# Nanobody variants against the S4 domain of a tyrosine--tRNA ligase

The target was the S4 RNA-binding domain of *Mesoplasma florum* tyrosine--tRNA ligase, the enzyme that attaches tyrosine to its tRNA. The site lay mainly on β-strands, bordered by a helix and lysine-bearing loops. None of these nanobodies was made or assayed; all structures and outcomes were computed.

Target sequence: TSAIDAIVNVNAASSKREAREFINAKAISFNDVAVQDENMLLSEIKTIKNNKIIVKKGKKKYYLLEIK

Starting nanobody: EVQLLESGGGLVQPGGSLRLSCAASGFTSDDYFESWVRQAPGKGPEWVSGIFVDDGVTYYARSVKGRFTISRDNSKNTLYLQMNSLRAEDTAVYYCARGRARVIELGDLNYYDYRGQGTLVTVSS

Predicted complex (target, then binder):
């Protein structure tokens, strides 16, 4: 599962294009780790606990992502 | 029916501390996610911190990490927020909220099953 797909799945972005734009603008973090590459996979995140990721968008928007 | 009641707000100087409490009454279970969400005057709500009731894993917004500590006393069914090194931008009404682990947007109180009425924190000289 890609970072782009995750961002769309939690409704932090309305499309893959918008998600890519947010990543390129350095506006996205997963568990306080900035997403640097639009091709990043969720399997690369080492701080996952209980299959949960906190997605930060911009300064104040936070989303809970559950990984099955 | 679950009811949530916040307390502990007040006026405090910059650099000061406050401890907020959120007492829950009624039915409880271990699969809840509990959050503090704040709303500054004229602003939209902002997620502050959350805790999973079952395993105690905590999360913080970047703006409060290192200054605020969320905790829970399961025997009292009470959620706490210890706020240290307070700043003027922390001024807000603070709400506790409780929902199942399916909450998606953490700062949107409408995604939670229950929320309190809020307690006002004012940080001012």
């Amino acid at each position: 599962t890609s970072a782009i797909d995750a961002i769309v799945n939690v409704n932090a972005a309305s499309s893959k294009r918008e998600a890519r734009e947010f990543i390129n603008a350095k506006a996205i973090s997963f568990n306080d780790v900035a997403v640097q590459d639009e091709n990043m996979l969720l399997s690369e995140i080492k701080t996952i606990k209980n299959n949960k990721i906190i997605v930060k968008k911009g300064k104040k928007k936070y989303y809970l992502l559950e990984i099955k | 029916e679950v009811q949530l009641l916040e307390s502990g707000g007040g006026l405090v100087q910059p650099g000061g501390s406050l401890r907020l409490s959120c007492a829950a009454s009624g039915f409880t279970s271990d699969d809840y996610f509990e959050s503090w969400v704040r709303q500054a005057p004229g602003k939209g709500p902002e997620w502050v911190s959350g805790i999973f009731v079952d395993d105690g894993v905590t999360y913080y917004a970047r703006s409060v990490k290192g200054r605020f500590t969320i905790s829970r006393d399961n025997s009292k069914n009470t959620l706490y927020l210890q706020m240290n090194s307070l700043r003027a931008e922390d001024t807000a009404v603070y709400y506790c909220a409780r929902g199942r682990a399916r909450v998606i947007e953490l700062g949107d109180l409408n995604y939670y099953d229950y929320r309190g009425q809020g307690t006002l924190v004012t940080v001012s000289s």

Residues are numbered sequentially along each chain, without an antibody numbering scheme. At the start, the binder's CDR3 ran along target residues Y62 to L64, making backbone hydrogen bonds. CDR2 lay against target K49, N50, K52, I54 and L64, while the framework met target D32, I54, K60 and Y62. Each mutant was built from and compared with the working design, the best sequence up to that point.

## D55P and E105I

Binder D55 in CDR2 hydrogen-bonded to target N50, and E105 in CDR3 formed a salt bridge with target K61 while resting against Y63. With proline and isoleucine in their places, the mutant ranked about the same, and the start remained the working design. P55 only grazed N50, and I105 kept just the Y63 contact. The lost polar interactions may have been worth little, although the changes could have offset each other.

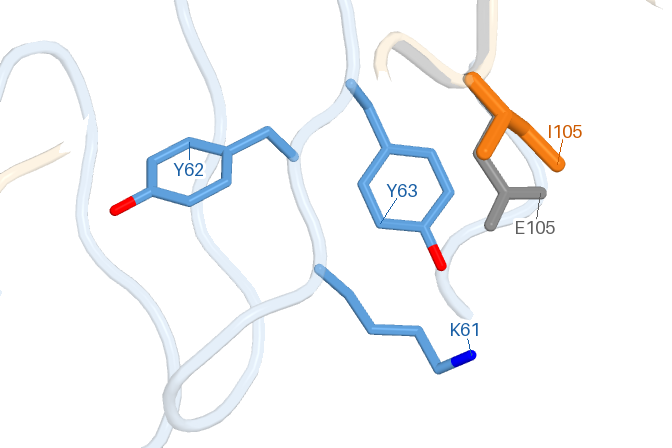
E105I beside target K61, Y62 and Y63, with the old side chain in gray, the new one in orange and target residues in blue. The close-ups each come from a single predicted structure, whose polar contacts are dashed; the description keeps to bonds found in a majority of the models.

## I104G

In CDR3, I104 leaned on target V10 and shared a backbone hydrogen bond with target L64. Replacing it with glycine was predicted to strengthen binding, and this mutant became the working design. G104 lost the V10 contact but kept the hydrogen bond. Glycine's small size and conformational freedom may have let the loop sit more comfortably along the strand.

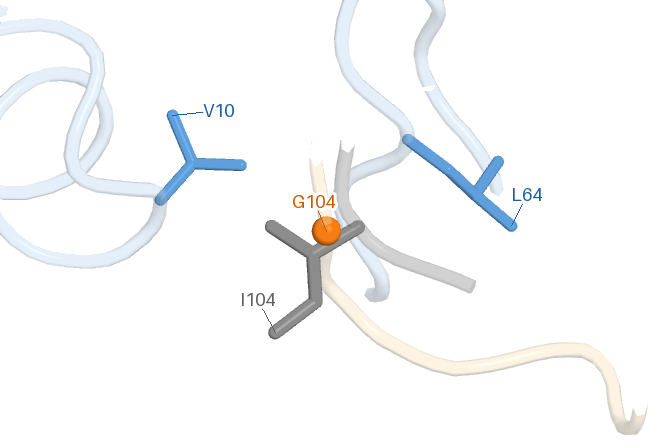
I104G with target V10 and L64.

## R102K

CDR3 residue R102, which scarcely reached target L64, was changed to lysine. Predicted binding was essentially unchanged, and arginine stayed. K102 was equally peripheral, which probably explained the tolerance. Elsewhere, binder D54 and D55 gained salt bridges with target K49, D55 lost its bond to N50, and binder F52 traded L64 for K49, all without net benefit.

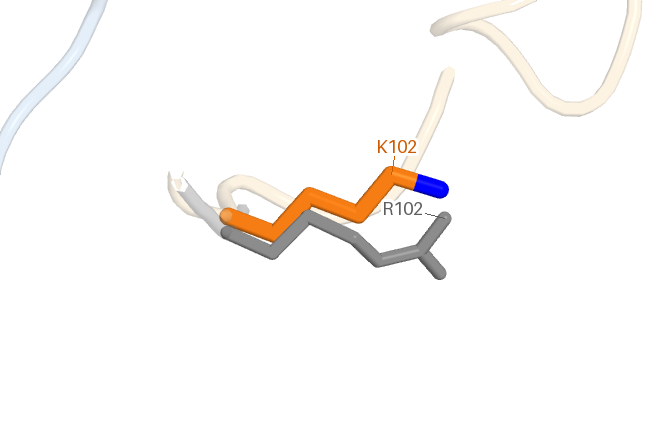
R102K, with no target residue near enough to be drawn.

## F52N and D55E

These CDR2 changes replaced F52, which lay against target K52 and L64, and D55, the partner of target N50. The ranking hardly moved, and neither was kept. N52 only brushed N50 and K52, while E55 settled against N50 and binder V57 met target K49. The new contacts may have made up for the missing ring.

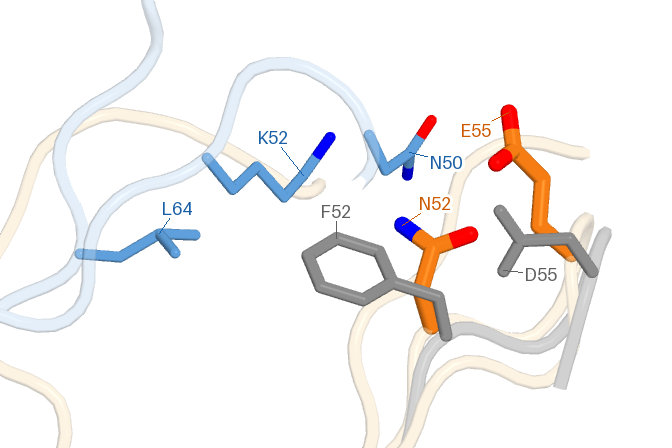
F52N and D55E with target N50, K52 and L64.

## V57I

V57 in CDR2 made only glancing contact with target K49 and N50. Enlarging it to isoleucine had no clear effect on predicted binding, so valine remained. I57 found no lasting partner, suggesting that its extra carbon added nothing to the interface.

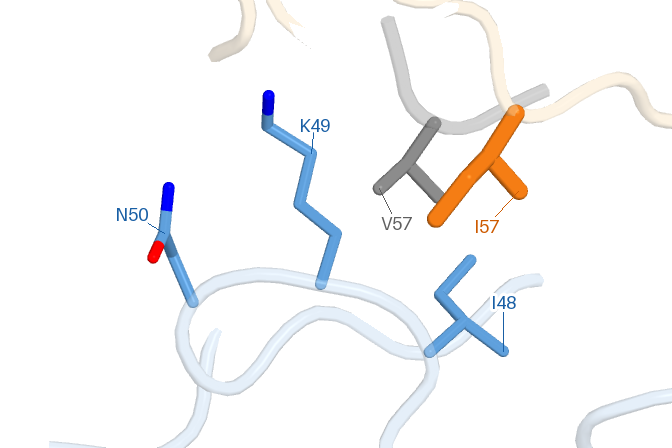
V57I near target I48, K49 and N50.

## E105P

Proline replaced CDR3 residue E105, which paired with target K61 and touched Y63. The mutant ranked about level with the working design and was set aside. P105 kept the Y63 contact without the salt bridge, and binder V103 came against target L65. The bridge appeared dispensable, as exposed charge pairs often are.

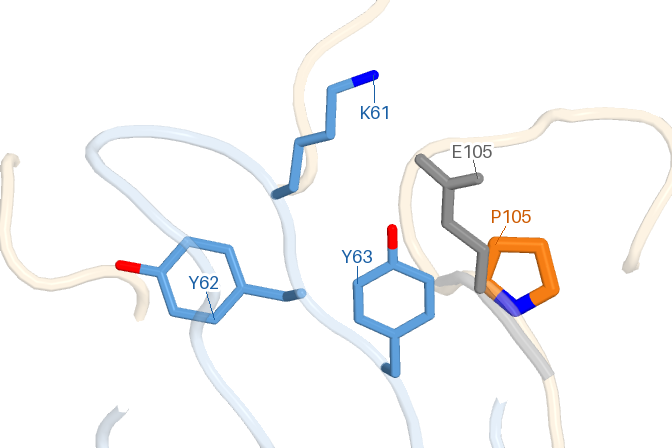
E105P with target K61, Y62 and Y63.

## E105I

The same glutamate, contacting target K61 and Y63, was changed to isoleucine, now with glycine at 104. This was predicted to weaken binding and was dropped. I105 touched Y63 but lost the salt bridge. Binder V57 and L106 gained contacts with target K49 and I54, respectively, while binder F52 left L64. Since proline had shed the bridge harmlessly, a poor fit of the bulky, β-branched side chain in this loop seemed the likelier cause.

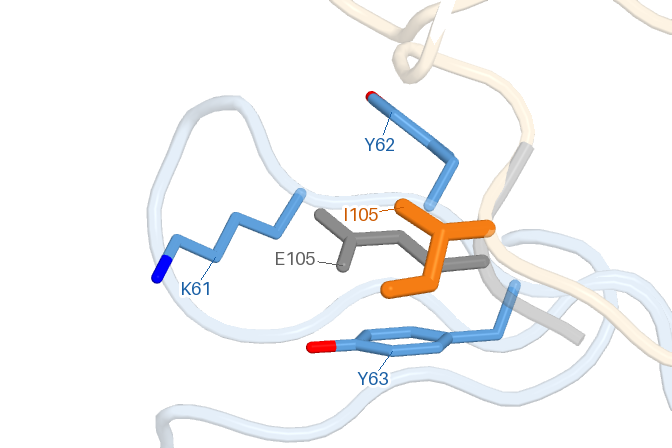
E105I with target K61, Y62 and Y63.

## G104L and E105K

In CDR3, leucine replaced G104, which bonded to the backbone of target L64, and lysine replaced E105, which contacted target K61 and Y63. The pair ranked worse and was not carried forward. L104 kept the hydrogen bond and added packing against L64, while K105 retained only Y63. Binder V57 and L106 again reached target K49 and I54. Either the loss of glycine or a positive charge near K61 could have been responsible.

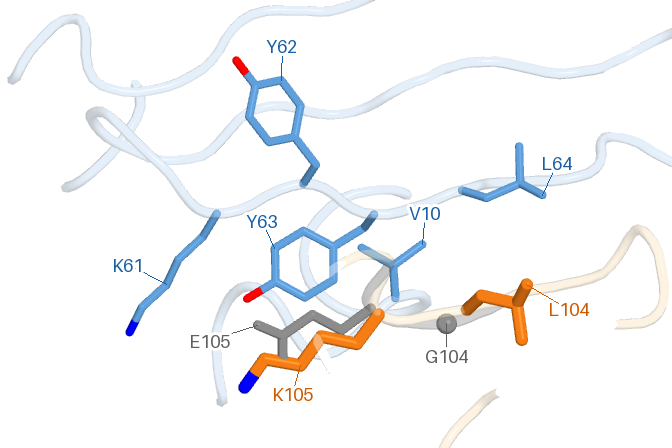
G104L and E105K with target V10, K61, Y62, Y63 and L64.

## L106Y

CDR3 residue L106 nestled among target Y62, Y63 and L64, with a backbone hydrogen bond to Y62. Tyrosine here was predicted to diminish binding sharply, and leucine was retained. The mutant could not be placed reliably on the target, so its contacts were unknown. The larger, polar-tipped ring probably did not fit the space that leucine filled.

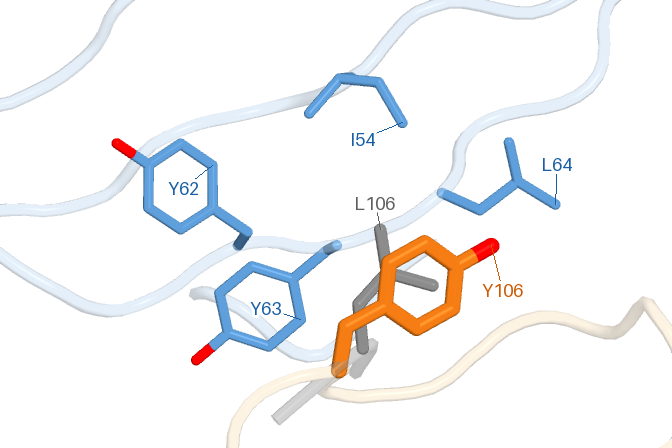
L106Y with target I54, Y62, Y63 and L64.

## G104Y

Binder G104, held to target L64 through its backbone, was changed to tyrosine. The mutant ranked worse, leaving glycine in place. Y104 preserved the hydrogen bond and reached target V10, but binder V103 lost its own V10 contact. The ring may have displaced its neighbor.

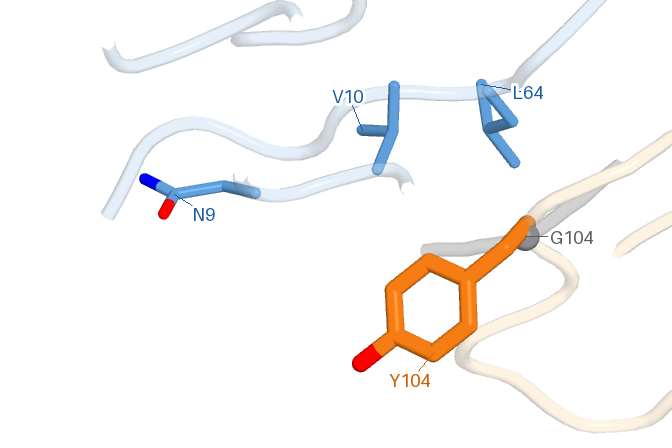
G104Y with target N9, V10 and L64.

## F52L and G107R

Leucine replaced F52 in CDR2, which touched target K52 and L64, and arginine replaced G107 in CDR3, which skimmed target Y62. Predicted binding stayed much the same, and neither change was adopted. L52 kept only the K52 contact. R107 lay against the like-charged target K61, and binder E105 lost its bridge to that lysine. The added packing may have balanced these costs.

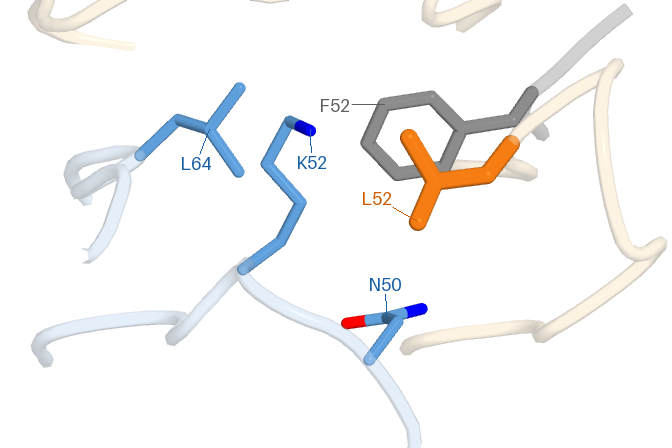
F52L with target N50, K52 and L64.

## V103T and E105A

Within CDR3, V103 rested on target V10, and E105 contacted target K61 and Y63. Changing them to threonine and alanine was predicted to boost binding greatly, and both entered the working design.

T103 kept the V10 contact and added a hydrogen bond to the backbone of target E66, while A105 still touched Y63. In CDR2, D54 and D55 formed salt bridges with target K49, F52 shifted from L64 to K49, and D55 released N50. Threonine offers a hydroxyl on a valine-like shape, making its new bond a plausible contributor, but neither change was tried alone. The same CDR2 rearrangement had brought no gain with R102K.

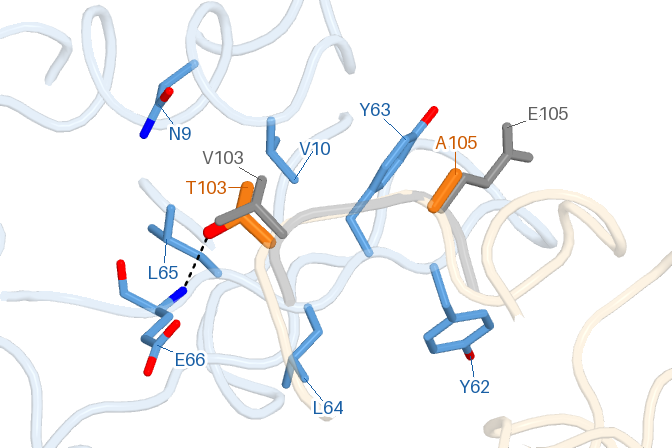
V103T and E105A with target V10, Y63, L65, E66 and their neighbors.

## V57S

By now, CDR2 residue V57 had no persistent contact with the target. The serine mutant ranked better and became the working design. S57 only grazed target K49, so direct contacts did not explain the gain. A small polar residue may have suited this edge of the interface better than a hydrophobic one.

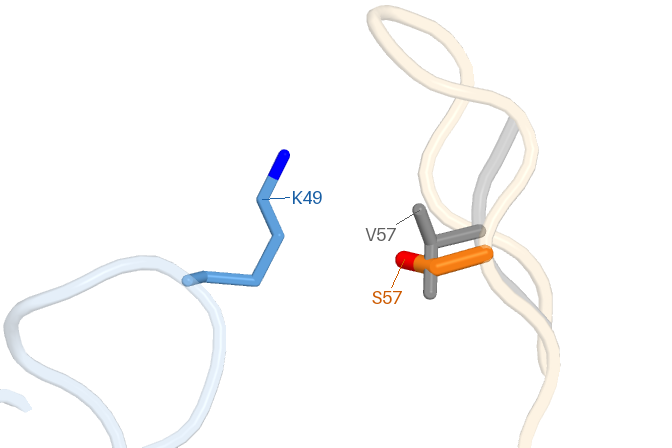
V57S beside target K49.

## S57N and G104I

Asparagine replaced binder S57, at the fringe of target K49, and isoleucine returned in place of G104, the backbone partner of target L64. Together they were predicted to weaken binding, and both were discarded. N57 had no stable contact, and I104 kept the backbone bond. Binder D55 lost its hold on K49, while F52 gained target I48. Losing glycine fitted the earlier results at 104, though asparagine may also have contributed.

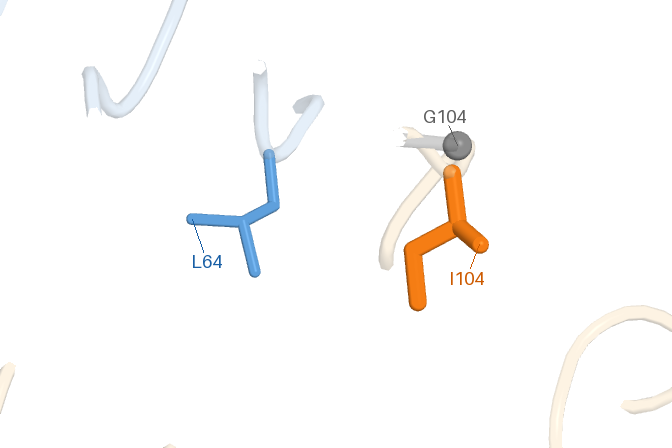
G104I beside target L64.

## F52M

CDR2 residue F52 now lay against target K49 and K52. With methionine there, the design ranked worse, so phenylalanine stayed. M52 touched K52 and L64, both CDR2 aspartates lost their K49 salt bridges, and D54 bonded to target N50 instead. The ring may have supported the arrangement around K49. That would fit its easier replacement earlier, when the working design lacked those bridges.

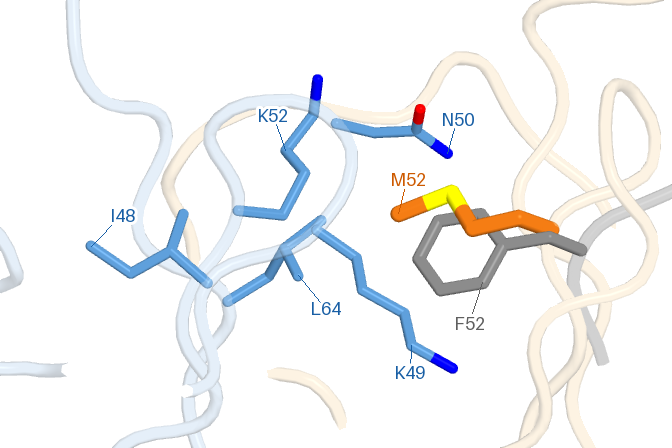
F52M with target I48, K49, N50, K52 and L64.

## G104L

Leucine was tried alone at binder G104, whose contact was the backbone bond to target L64. The change was predicted to diminish binding and was not kept. L104 retained that bond, and both it and binder F52 gained packing against L64. The added contacts did not account for the decline, which again suggested that the loop fitted best with glycine.

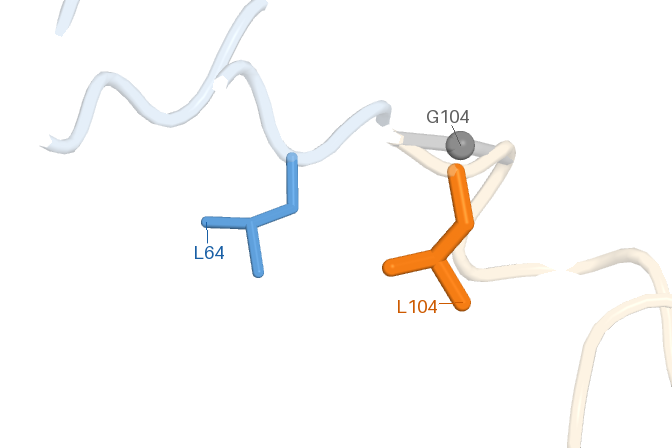
G104L beside target L64.

## D54Y

Tyrosine replaced D54 in CDR2, a salt-bridge partner of target K49. This mutant ranked worse, and aspartate was retained. Y54 lay against target N50, binder D55 also let go of K49, and F52 moved from K49 to L64. Removing the charge seemed to undo the whole cluster around that lysine.

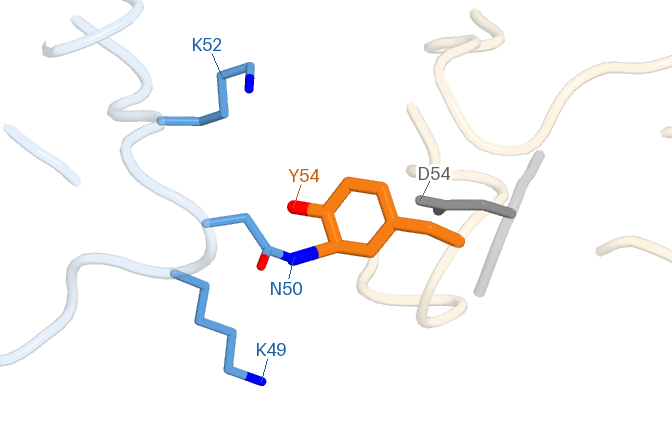
D54Y with target K49, N50 and K52.

## R102K next to T103

Binder R102, now lightly brushing target L64 and E66, was again changed to lysine. The ranking was about the same, and arginine stayed. K102 made the same marginal contacts, consistent with a position that accepted either positive side chain.

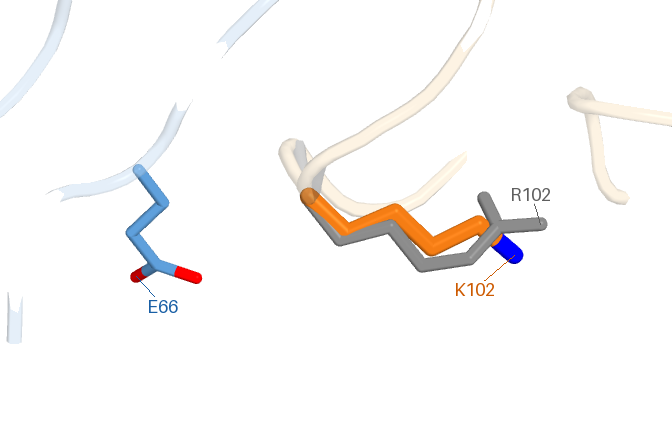
R102K near target E66.

## The final design

The best design combined V57S, V103T, I104G and E105A. It ranked far better than the start, and its interface was predicted with confidence.

Final sequence: EVQLLESGGGLVQPGGSLRLSCAASGFTSDDYFESWVRQAPGKGPEWVSGIFVDDGSTYYARSVKGRFTISRDNSKNTLYLQMNSLRAEDTAVYYCARGRARTGALGDLNYYDYRGQGTLVTVSS

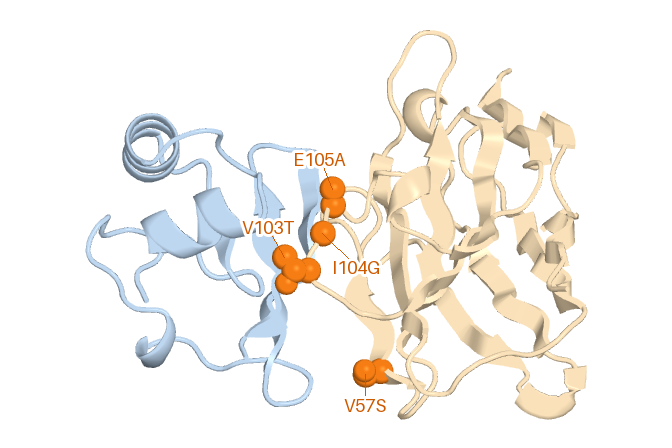
The whole final complex, with the target in pale blue, the binder in pale orange and side chains that differ from the start as orange spheres.

## What this target wants from a binder

The predictions favored a CDR3 that followed the target from Y62 to E66, hydrogen-bonding to its backbone. The preferred binder residues were threonine at 103, glycine at 104, alanine at 105 and leucine at 106, with threonine and alanine supported only as a pair. A salt bridge to target K61 was not needed.

In CDR2, they favored phenylalanine at 52 and aspartates at 54 and 55 around target K49, with a small polar serine at 57. Binder Y59 covered target I48 and I54. In the framework, W47, A61 and R62 met target Y62, E46 met K60, and K65 paired with D32, though neither these positions nor Y59 were varied.

The predictions argued most strongly against tyrosine at binder position 106. They also disfavored bulky residues at 104, isoleucine at 105 beside that glycine, and changes that dismantled the cluster around target K49 once it had formed. Extra contacts alone did not reliably improve predicted binding.